# Design review: a minibinder for a DUF3783 domain-containing protein

The target was a DUF3783 domain-containing protein from core chlorophytes.

Target sequence: MVRIDTDSSGGLGGTTENVFGPLAVLVVGFLPEEYQAFRAMMVDIEADMVKVVPCSKALLAGSLQQAMESEYPQYEQPPLGQRRALFLSGMYGSEVVELIAAYREAGLPPCAFAAAVPNNWQRNVKELSEAVWRDHAAMMAKQQQQPGGIEDSY

Starting binder: SEEDEKEYDKLLDEMDENYDEVLKNSPSKYSLNSEKMDEFIEENREFIKRHLKGFRKRRERRERRR

Predicted structure:
């Protein structure tokens, strides 16, 4: 376990200091109906203060920072085959957990989830989306497997 | 009630801790796709579901704590 660059007194209490990036969500690979359903979900949980950025072809070519700081770009249908991903910026951990839980309750299609962090802030959105989708796909494949060799007695 | 408020604040702290652990143990340090996240949400499903509506209220509550 490694702790670096945190205010790591034993009693963690910072409210705004542990939050990275602007309060926003970058929506990658969502078809028009999926995007509208996601927007509706965000309204449903009263997250109207969160900027929702639909990821255009132009934003895919840029950095995560450019996408998160863009002025509310117009929705543009994603390129064919673009995988669904949500990049979450500027949220407390509890808000991230609540958003993911709400996403599942809304019955929206599977997507990869990622946080905006200093490590990925300057990296290319398309590359990040592909990387996080691999993690998501591995999770989906694992969930479909039946446990065979690790069952104990019945 | 005041008891419910304290219980809710405690769950918020547990959510923050879960998030930090998920990120720390992620190979990429930014992916949130993990069994730990899934298990946490399922274990706390009823409590989270009861409070899902209120993202703004939760942010305001957190600010009031400090």
């Amino acid at each position: 376990m490694v702790r670096i660059d945190t205010d790591s007194s034993g009693g963690l209490g910072g409210t705004t200091e542990n939050v990275f990036g602007p309060l926003a969500v970058l929506v990658v690979g969502f078809l028009p109906e999926e995007y509208q359903a996601f927007r509706a979900m965000m309204v449903d949980i009263e997250a109207d203060m969160v900027k929702v950025v639909p990821c255009s072809k132009a934003l895919l070519a840029g950095s995560l920072q450019q996408a998160m700081e863009s002025e509310y770009p117009q929705y543009e249908q994603p390129p064919l085959g673009q995988r669904r991903a949500l990049f979450l910026s500027g949220m407390y951990g509890s808000e991230v957990v609540e958003l993911i839980a709400a996403y599942r309750e809304a019955g929206l299609p599977p997507c990869a989830f990622a946080a905006a962090v200093p490590n990925n802030w300057q990296r290319n959105v398309k590359e990040l989306s592909e990387a996080v989708w691999r993690d998501h796909a591995a999770m989906m494949a694992k969930q479909q497997q039946q446990p065979g060799g690790i069952e104990d007695s019945y | 009630s005041e008891e419910d408020e304290k219980e809710y604040d405690k769950l918020l702290d547990e959510m923050d801790e879960n998030y930090d652990e998920v990120l720390k143990n992620s190979p990429s340090k930014y992916s949130l796709n993990s069994e730990k996240m899934d298990e946490f949400i399922e274990e706390n499903r009823e409590f989270i579901k009861r409070h899902l509506k209120g993202f703004r209220k939760r942010r305001e509550r957190r600010e009031r704590r400090r």

Every structure and effect described here was computed, not measured.

## Round 1

The variant changing methionine 37 to aspartate, in the binder's second helix, was predicted to bind less tightly than the running best, then the starting design. Met37 had rested against the target's Val97 and Ile100. Asp37 found no lasting partner, the binder shifted, and its Phe40 also left Val97. A short, charged side chain was probably a poor match for this nonpolar patch.

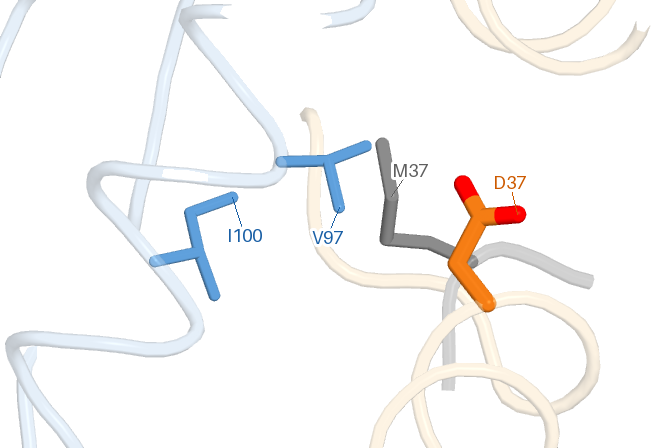
Methionine 37 to aspartate near the target's Val97 and Ile100, with the old side chain gray, the new one orange and target residues blue. The close-ups each come from a single predicted structure, whose polar contacts are dashed; a bond that most other predictions lack is treated as absent in the text.

## Round 2

Changing lysine 24 to proline, in the first helix, shifted predicted binding unfavorably. Neither residue held a contact with the target, but the binder moved, and its Arg58 lost a salt bridge to the target's Glu98. Proline lacks a backbone amide hydrogen and may have distorted the helix.

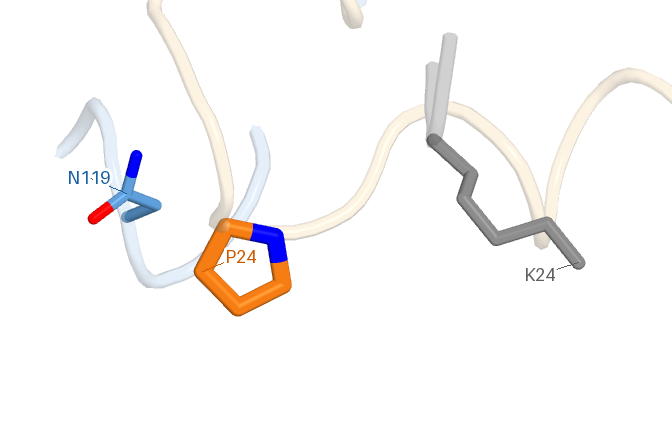
Lysine 24 to proline near the target's Asn119, with the old binder overlaid on the new pose.

## Round 3

Changing aspartate 16 to tryptophan (first helix), lysine 29 to arginine (the following loop) and arginine 62 to phenylalanine (third helix) brought no predicted gain or loss. As the binder repositioned, Trp16 traded hydrogen bonds to the backbone of the target's Gly93 and Ser94 for packing on those residues and Val97. Phe62 gave up arginine's contacts with the target's Tyr92 and Ser94, and position 29 stayed peripheral. New packing may have offset the lost bonds.

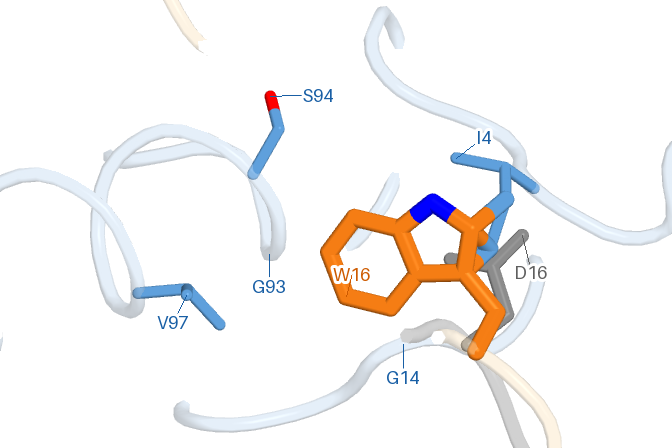
Aspartate 16 to tryptophan by the target's Gly93, Ser94 and Val97, with the old binder overlaid on the new pose.

## Round 4

Once asparagine 33 was changed to leucine, in the loop after the first helix, the modelled interaction was severely undermined. Asn33 had hydrogen-bonded to the backbone of the target's Phe113 and touched Ala112, Asp135 and His136. Leu33 instead lay along target residues Phe113 to Ala115, bonding through its own backbone, and the binder's Ser31 replaced Tyr30 in pairing with Ala115. Leucine's side chain cannot hydrogen-bond, which probably pushed the loop out of register with this strand.

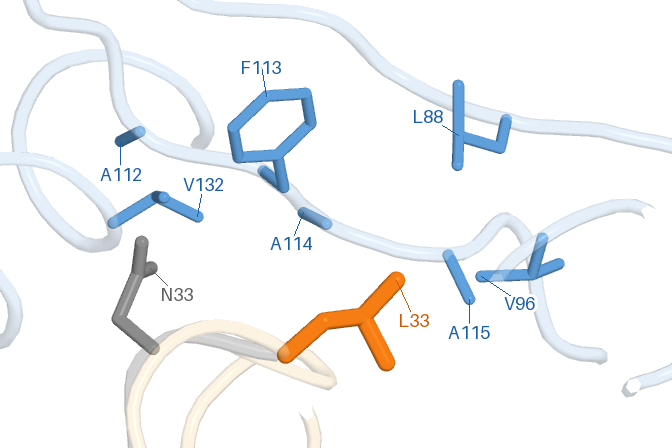
Asparagine 33 to leucine beside the target's Phe113, Ala114 and Ala115.

## Round 5

According to the prediction, changing methionine 37 to phenylalanine and arginine 45 to leucine (second helix), with arginine 59 to glutamine (third helix), made the binder no better or worse at holding the target. Phe37 kept nonpolar contact with the target's Val97. Leu45 exchanged a salt bridge to the target's Glu105 for packing on Ala101, while Gln59 lost one to Glu95 and only grazed Met49. The binder resettled, and added nonpolar contact may have compensated.

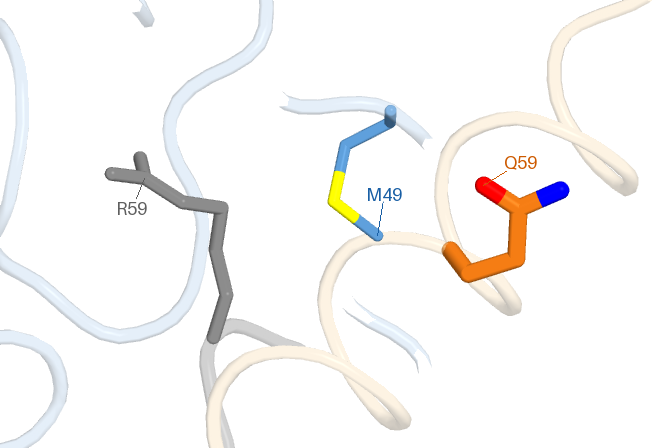
Arginine 59 to glutamine near the target's Met49, with the old binder overlaid on the new pose.

## Round 6

The variant changing lysine 29 to leucine and tyrosine 30 to valine, both in the loop, plus methionine 37 to alanine, was predicted to bind far less tightly than the running best. Leu29 gained the target's Ala131 and Val132. Val30 kept the backbone bond to the target's Ala115 but no longer reached Asn120 or Leu128, and Ala37 lost Val97 and Ile100. Shrinking two packing side chains plausibly caused the damage, though the blame could not be divided.

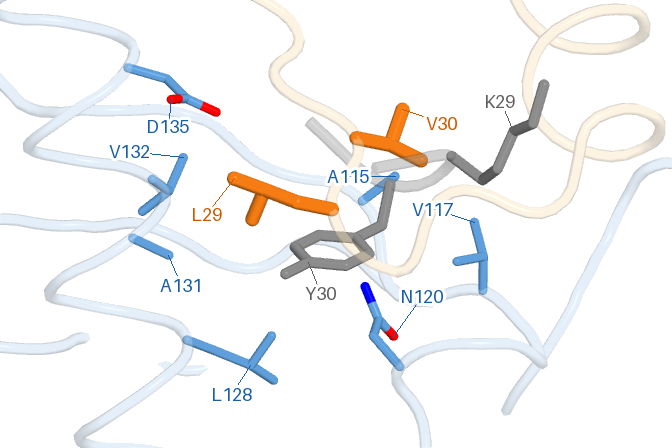
Tyrosine 30 to valine and lysine 29 to leucine near the target's Ala115, Leu128 and Val132.

## Round 7

Changing tyrosine 30 to phenylalanine and asparagine 33 to serine shifted predicted binding favorably, and this variant became the running best. Phe30 preserved the backbone bond to the target's Ala115 and the packing on Asn120 and Leu128. Ser33 still bonded to the backbone of the target's Phe113 and added a hydrogen bond to His136. In the adjusted pose, the binder's Ser28 took over from Ser31 in bonding to the target's Asp135. A compact hydroxyl seemed to suit the space between strand and helix.

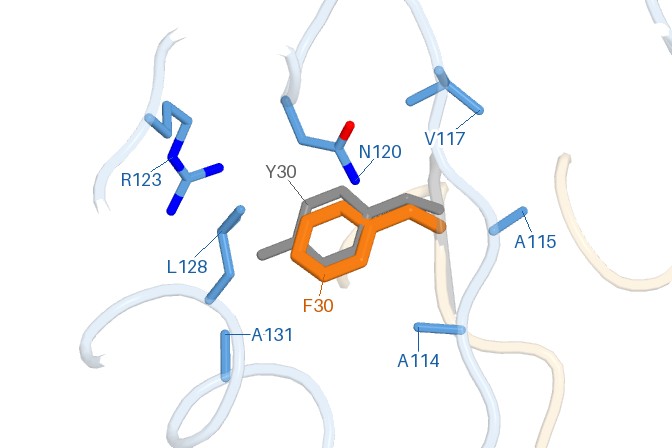
Tyrosine 30 to phenylalanine near the target's Ala115, Asn120 and Leu128.

## Round 8

Changing phenylalanine 30 to tyrosine, a reversal, gave no predicted gain or loss, so Phe30 stayed. Tyr30 kept the same contacts and added the target's Val117 and Val132. Since either ring served, Ser33 was the likely source of the previous gain.

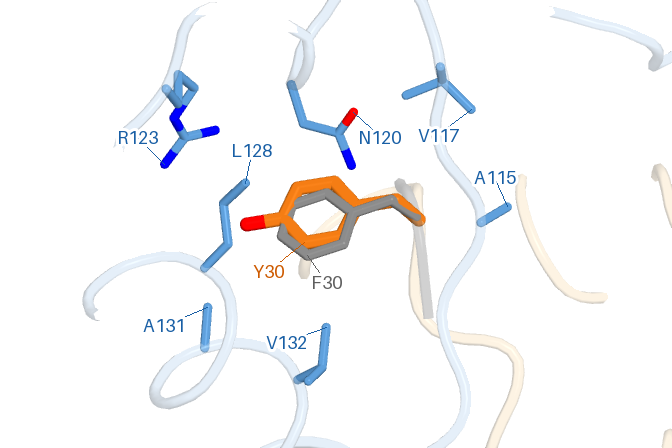
Phenylalanine 30 to tyrosine near the target's Val117, Leu128 and Val132.

## Round 9

Once aspartate 9 was changed to glutamate, in the first helix, the modelled interaction was strengthened, and the change was carried forward. Neither residue engaged the target steadily, and a distant new contact between the binder's Arg59 and the target's Glu46 hardly explained the result. Glutamate's greater preference for helices may have helped.

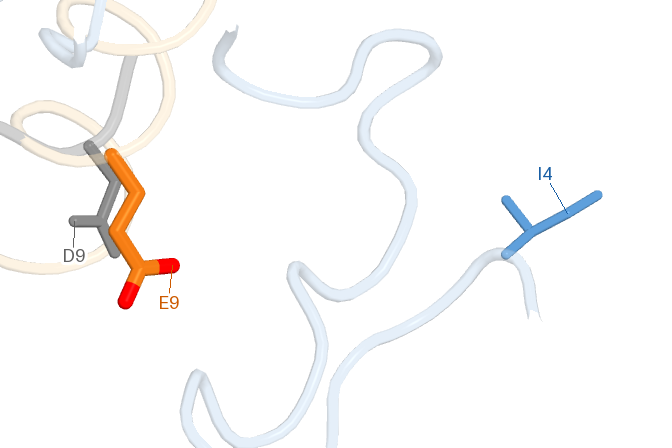
Aspartate 9 to glutamate, with the target's Ile4.

## Round 10

According to the prediction, changing asparagine 18 to phenylalanine, in the first helix, left the binder's hold much the same, and it was not kept. Asn18 had brushed the target's Val97, whereas the ring found no regular partner. The binder's Asp38 and Ile41 gained contacts with the target's Arg104, while its Met15 let go of Val97.

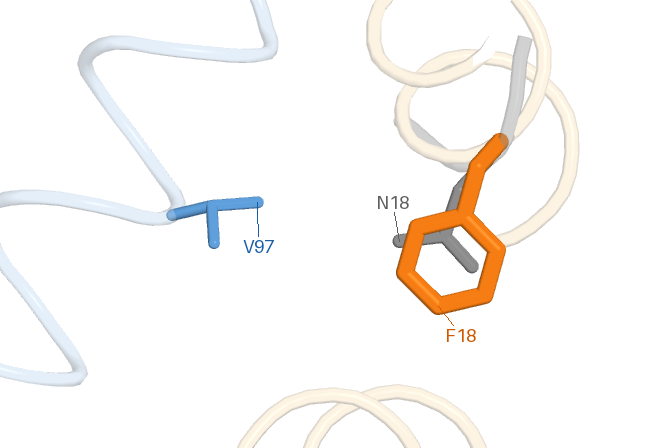
Asparagine 18 to phenylalanine near the target's Val97.

## Round 11

The variant changing glutamate 7 to lysine and asparagine 18 to phenylalanine (first helix), with phenylalanine 47 to leucine (second helix), was predicted to bind more tightly and became the running best. None of the new residues held the target directly. The binder moved, however, bringing its Tyr8 and Met15 to the target's Glu98 and its Leu12 to Ser94. The benefit was presumably indirect. Phe18 alone had been neutral, so the other changes or the combination seemed responsible.

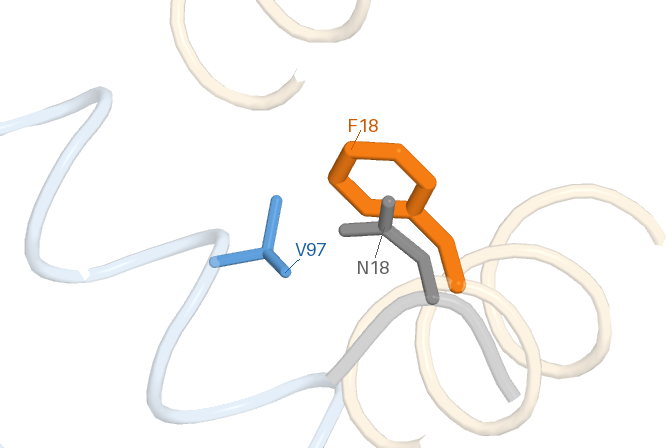
Asparagine 18 to phenylalanine, with the target's Val97 alongside.

## Round 12

Changing phenylalanine 30 to valine, leucine 52 to methionine (second loop) and phenylalanine 55 to tyrosine (third helix) shifted predicted binding unfavorably. Val30 again fell short of the target's Leu128, while Met52 kept leucine's contacts with Ala102 and Glu105. Tyr55 gained a hydrogen bond to the target's Glu95 but lost both packing and backbone pairing with Ile45. Losing the ring at 30, or adding a hydroxyl in the largely nonpolar pocket at 55, could have been responsible.

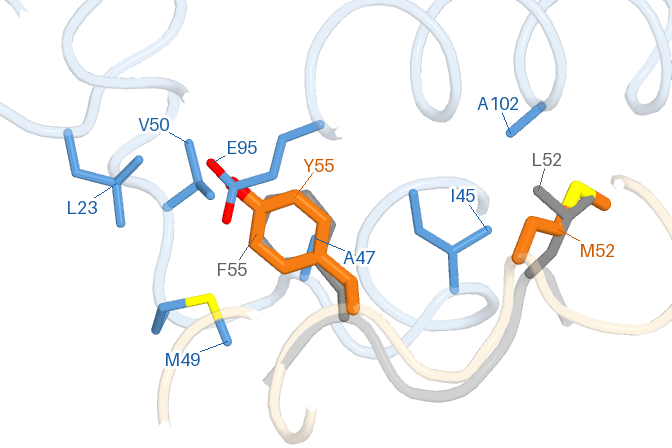
Phenylalanine 55 to tyrosine and leucine 52 to methionine near the target's Ile45, Glu95 and Ala102.

## Round 13

Changing aspartate 16 to asparagine brought no predicted gain or loss. Asn16 retained the hydrogen bonds to the backbone of the target's Gly93 and Ser94, at the start of a helix, and packed against both. The negative charge was apparently dispensable.

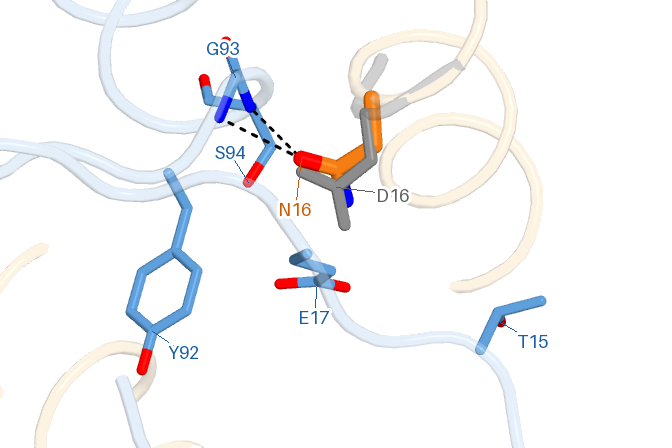
Aspartate 16 to asparagine beside the target's Gly93 and Ser94.

## Round 14

Once serine 31 was changed to asparagine (first loop), lysine 49 to arginine (second helix) and arginine 62 to lysine, the modelled interaction was badly undermined. Ser31 had sat against the target's Asp135, which Asn31 only skimmed. Arg49 formed a salt bridge with the target's Glu105, but Lys62 lost Thr15, Tyr92 and Ser94. The binder's Lys53 and Arg56 also lost bonds to the backbone of the target's Asp44 and Glu46. A larger residue may have fitted the loop poorly, but no change was isolated.

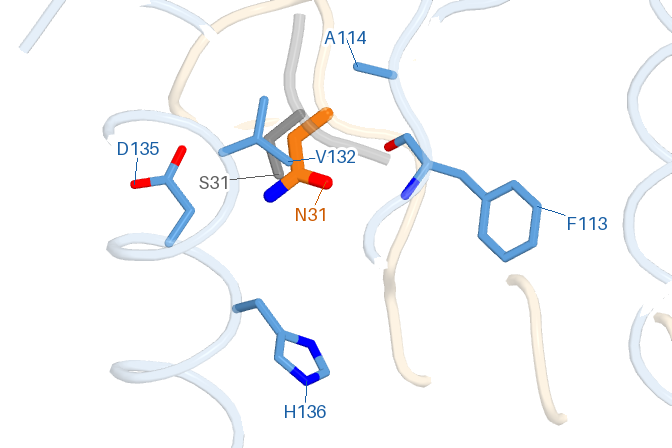
Serine 31 to asparagine near the target's Phe113, Val132 and Asp135.

## Round 15

According to the prediction, changing leucine 12 to lysine, in the first helix, made the binder no better or worse at holding the target. Both residues leaned on the target's Ser94, a contact that lysine's hydrocarbon stem could probably supply as well as leucine.

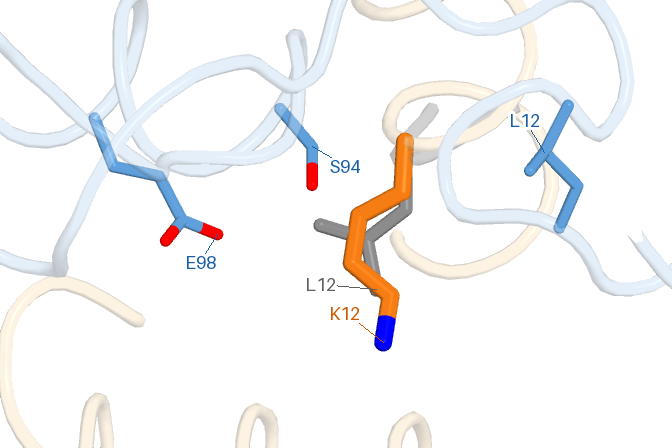
Leucine 12 to lysine near the target's Ser94 and Glu98.

## Round 16

The variant changing glutamate 42 to arginine (second helix) and arginine 62 to lysine was predicted to bind about as tightly as the running best. Arg42 forfeited the salt bridge to the target's Arg104. Lys62 stayed on the target's Tyr92 but lost the hydrogen bonds to Thr15 and Ser94. These bonds appeared expendable, suggesting that Lys62 alone had not caused the drop in round 14.

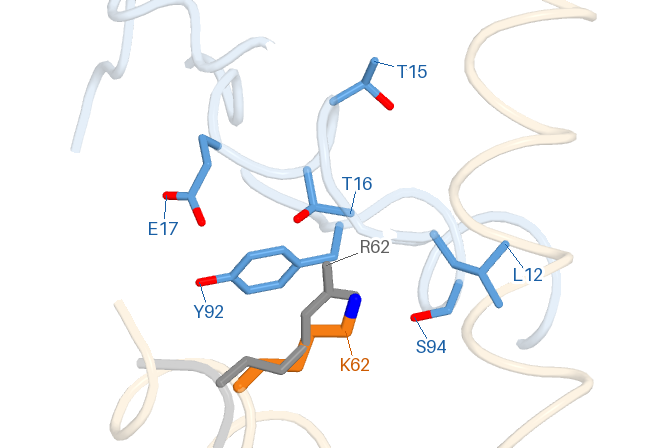
Arginine 62 to lysine near the target's Thr15, Tyr92 and Ser94.

## Round 17

Changing aspartate 16 to glutamate and glutamate 35 to lysine (second helix) left predicted binding about where it was. Glu16 kept the bonds to the backbone of the target's Gly93 and Ser94 and reached Tyr92. Lys35 gave up packing on the target's Gln143 for glancing contacts nearby. Both positions seemed tolerant.

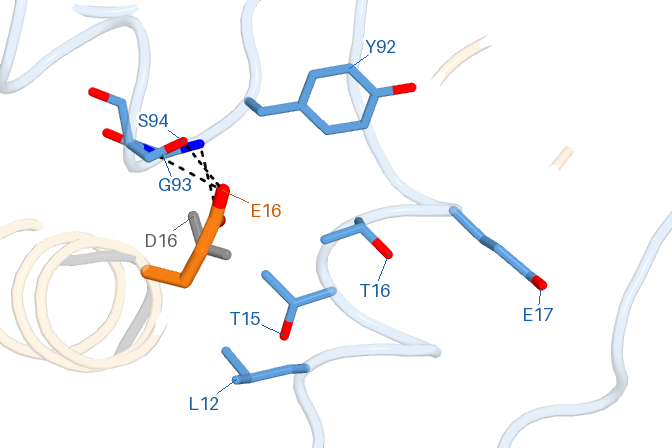
Aspartate 16 to glutamate beside the target's Tyr92, Gly93 and Ser94.

## Round 18

The variant changing tyrosine 19 to proline, in the first helix, was predicted to bind worse and was dropped. Pro19 still touched the target's Gly93 and Val96, but the binder shifted and lost the contacts its Tyr8, Leu12 and Met15 had gained in round 11. As at position 24, proline probably disturbed the helix.

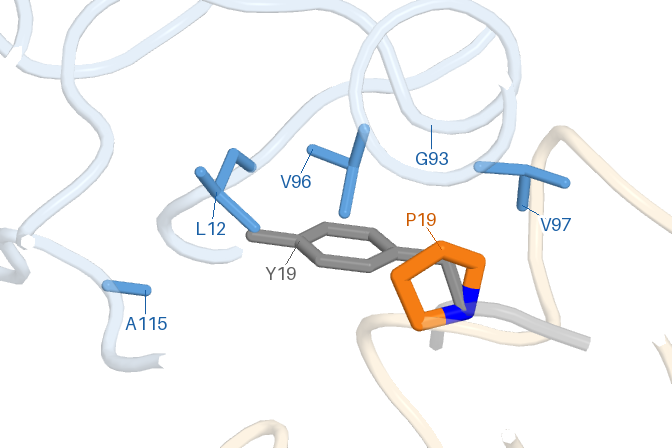
Tyrosine 19 to proline near the target's Gly93 and Val96.

## The resulting design

The best design came from round 11 and was predicted to bind far better than the start. It carried Lys7, Glu9, Phe18, Phe30, Ser33 and Leu47, and its interface was modelled with confidence.

Final binder: SEEDEKKYEKLLDEMDEFYDEVLKNSPSKFSLSSEKMDEFIEENRELIKRHLKGFRKRRERRERRR

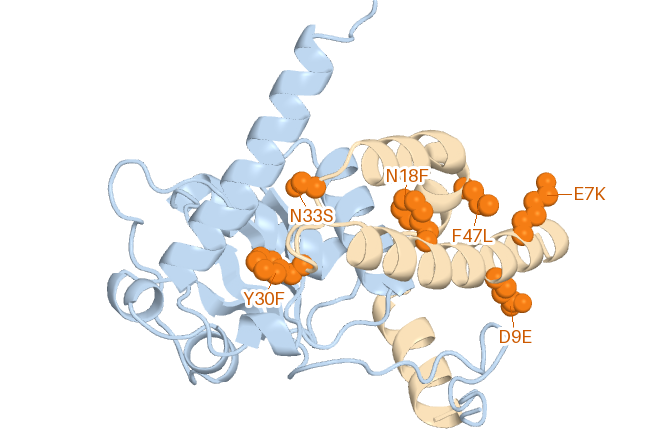
The final complex, with the target pale blue, the binder pale orange and side chains that differ from the start as orange spheres.

## What the target wants

The predictions favored a binder loop paired with the target's strand from Phe113 to Ala115. That meant an aromatic ring at binder position 30 reaching the target's Leu128, Leu32 lying on the strand, and a small hydrogen-bonding residue at 33, with serine the best tried. They also favored a sizeable nonpolar residue at 37, joining the binder's Met15, Phe40 and Ile41 over the target helix bearing Val97 and Ile100.

The binder's Phe55 occupied the pocket by the target's Ile45, amid salt bridges from its Arg56, Arg58 and Arg59 to the target's Asp48, Glu98 and Glu95, though these were not tested singly. Binder positions 12, 16, 35, 42 and 62 appeared more forgiving, and changes away from the interface could help.

The predictions argued against proline in the first helix, leucine at 33 and aspartate at 37. Valine at 30, alanine at 37, asparagine at 31 and tyrosine at 55 were also suspect, although each appeared only alongside other changes.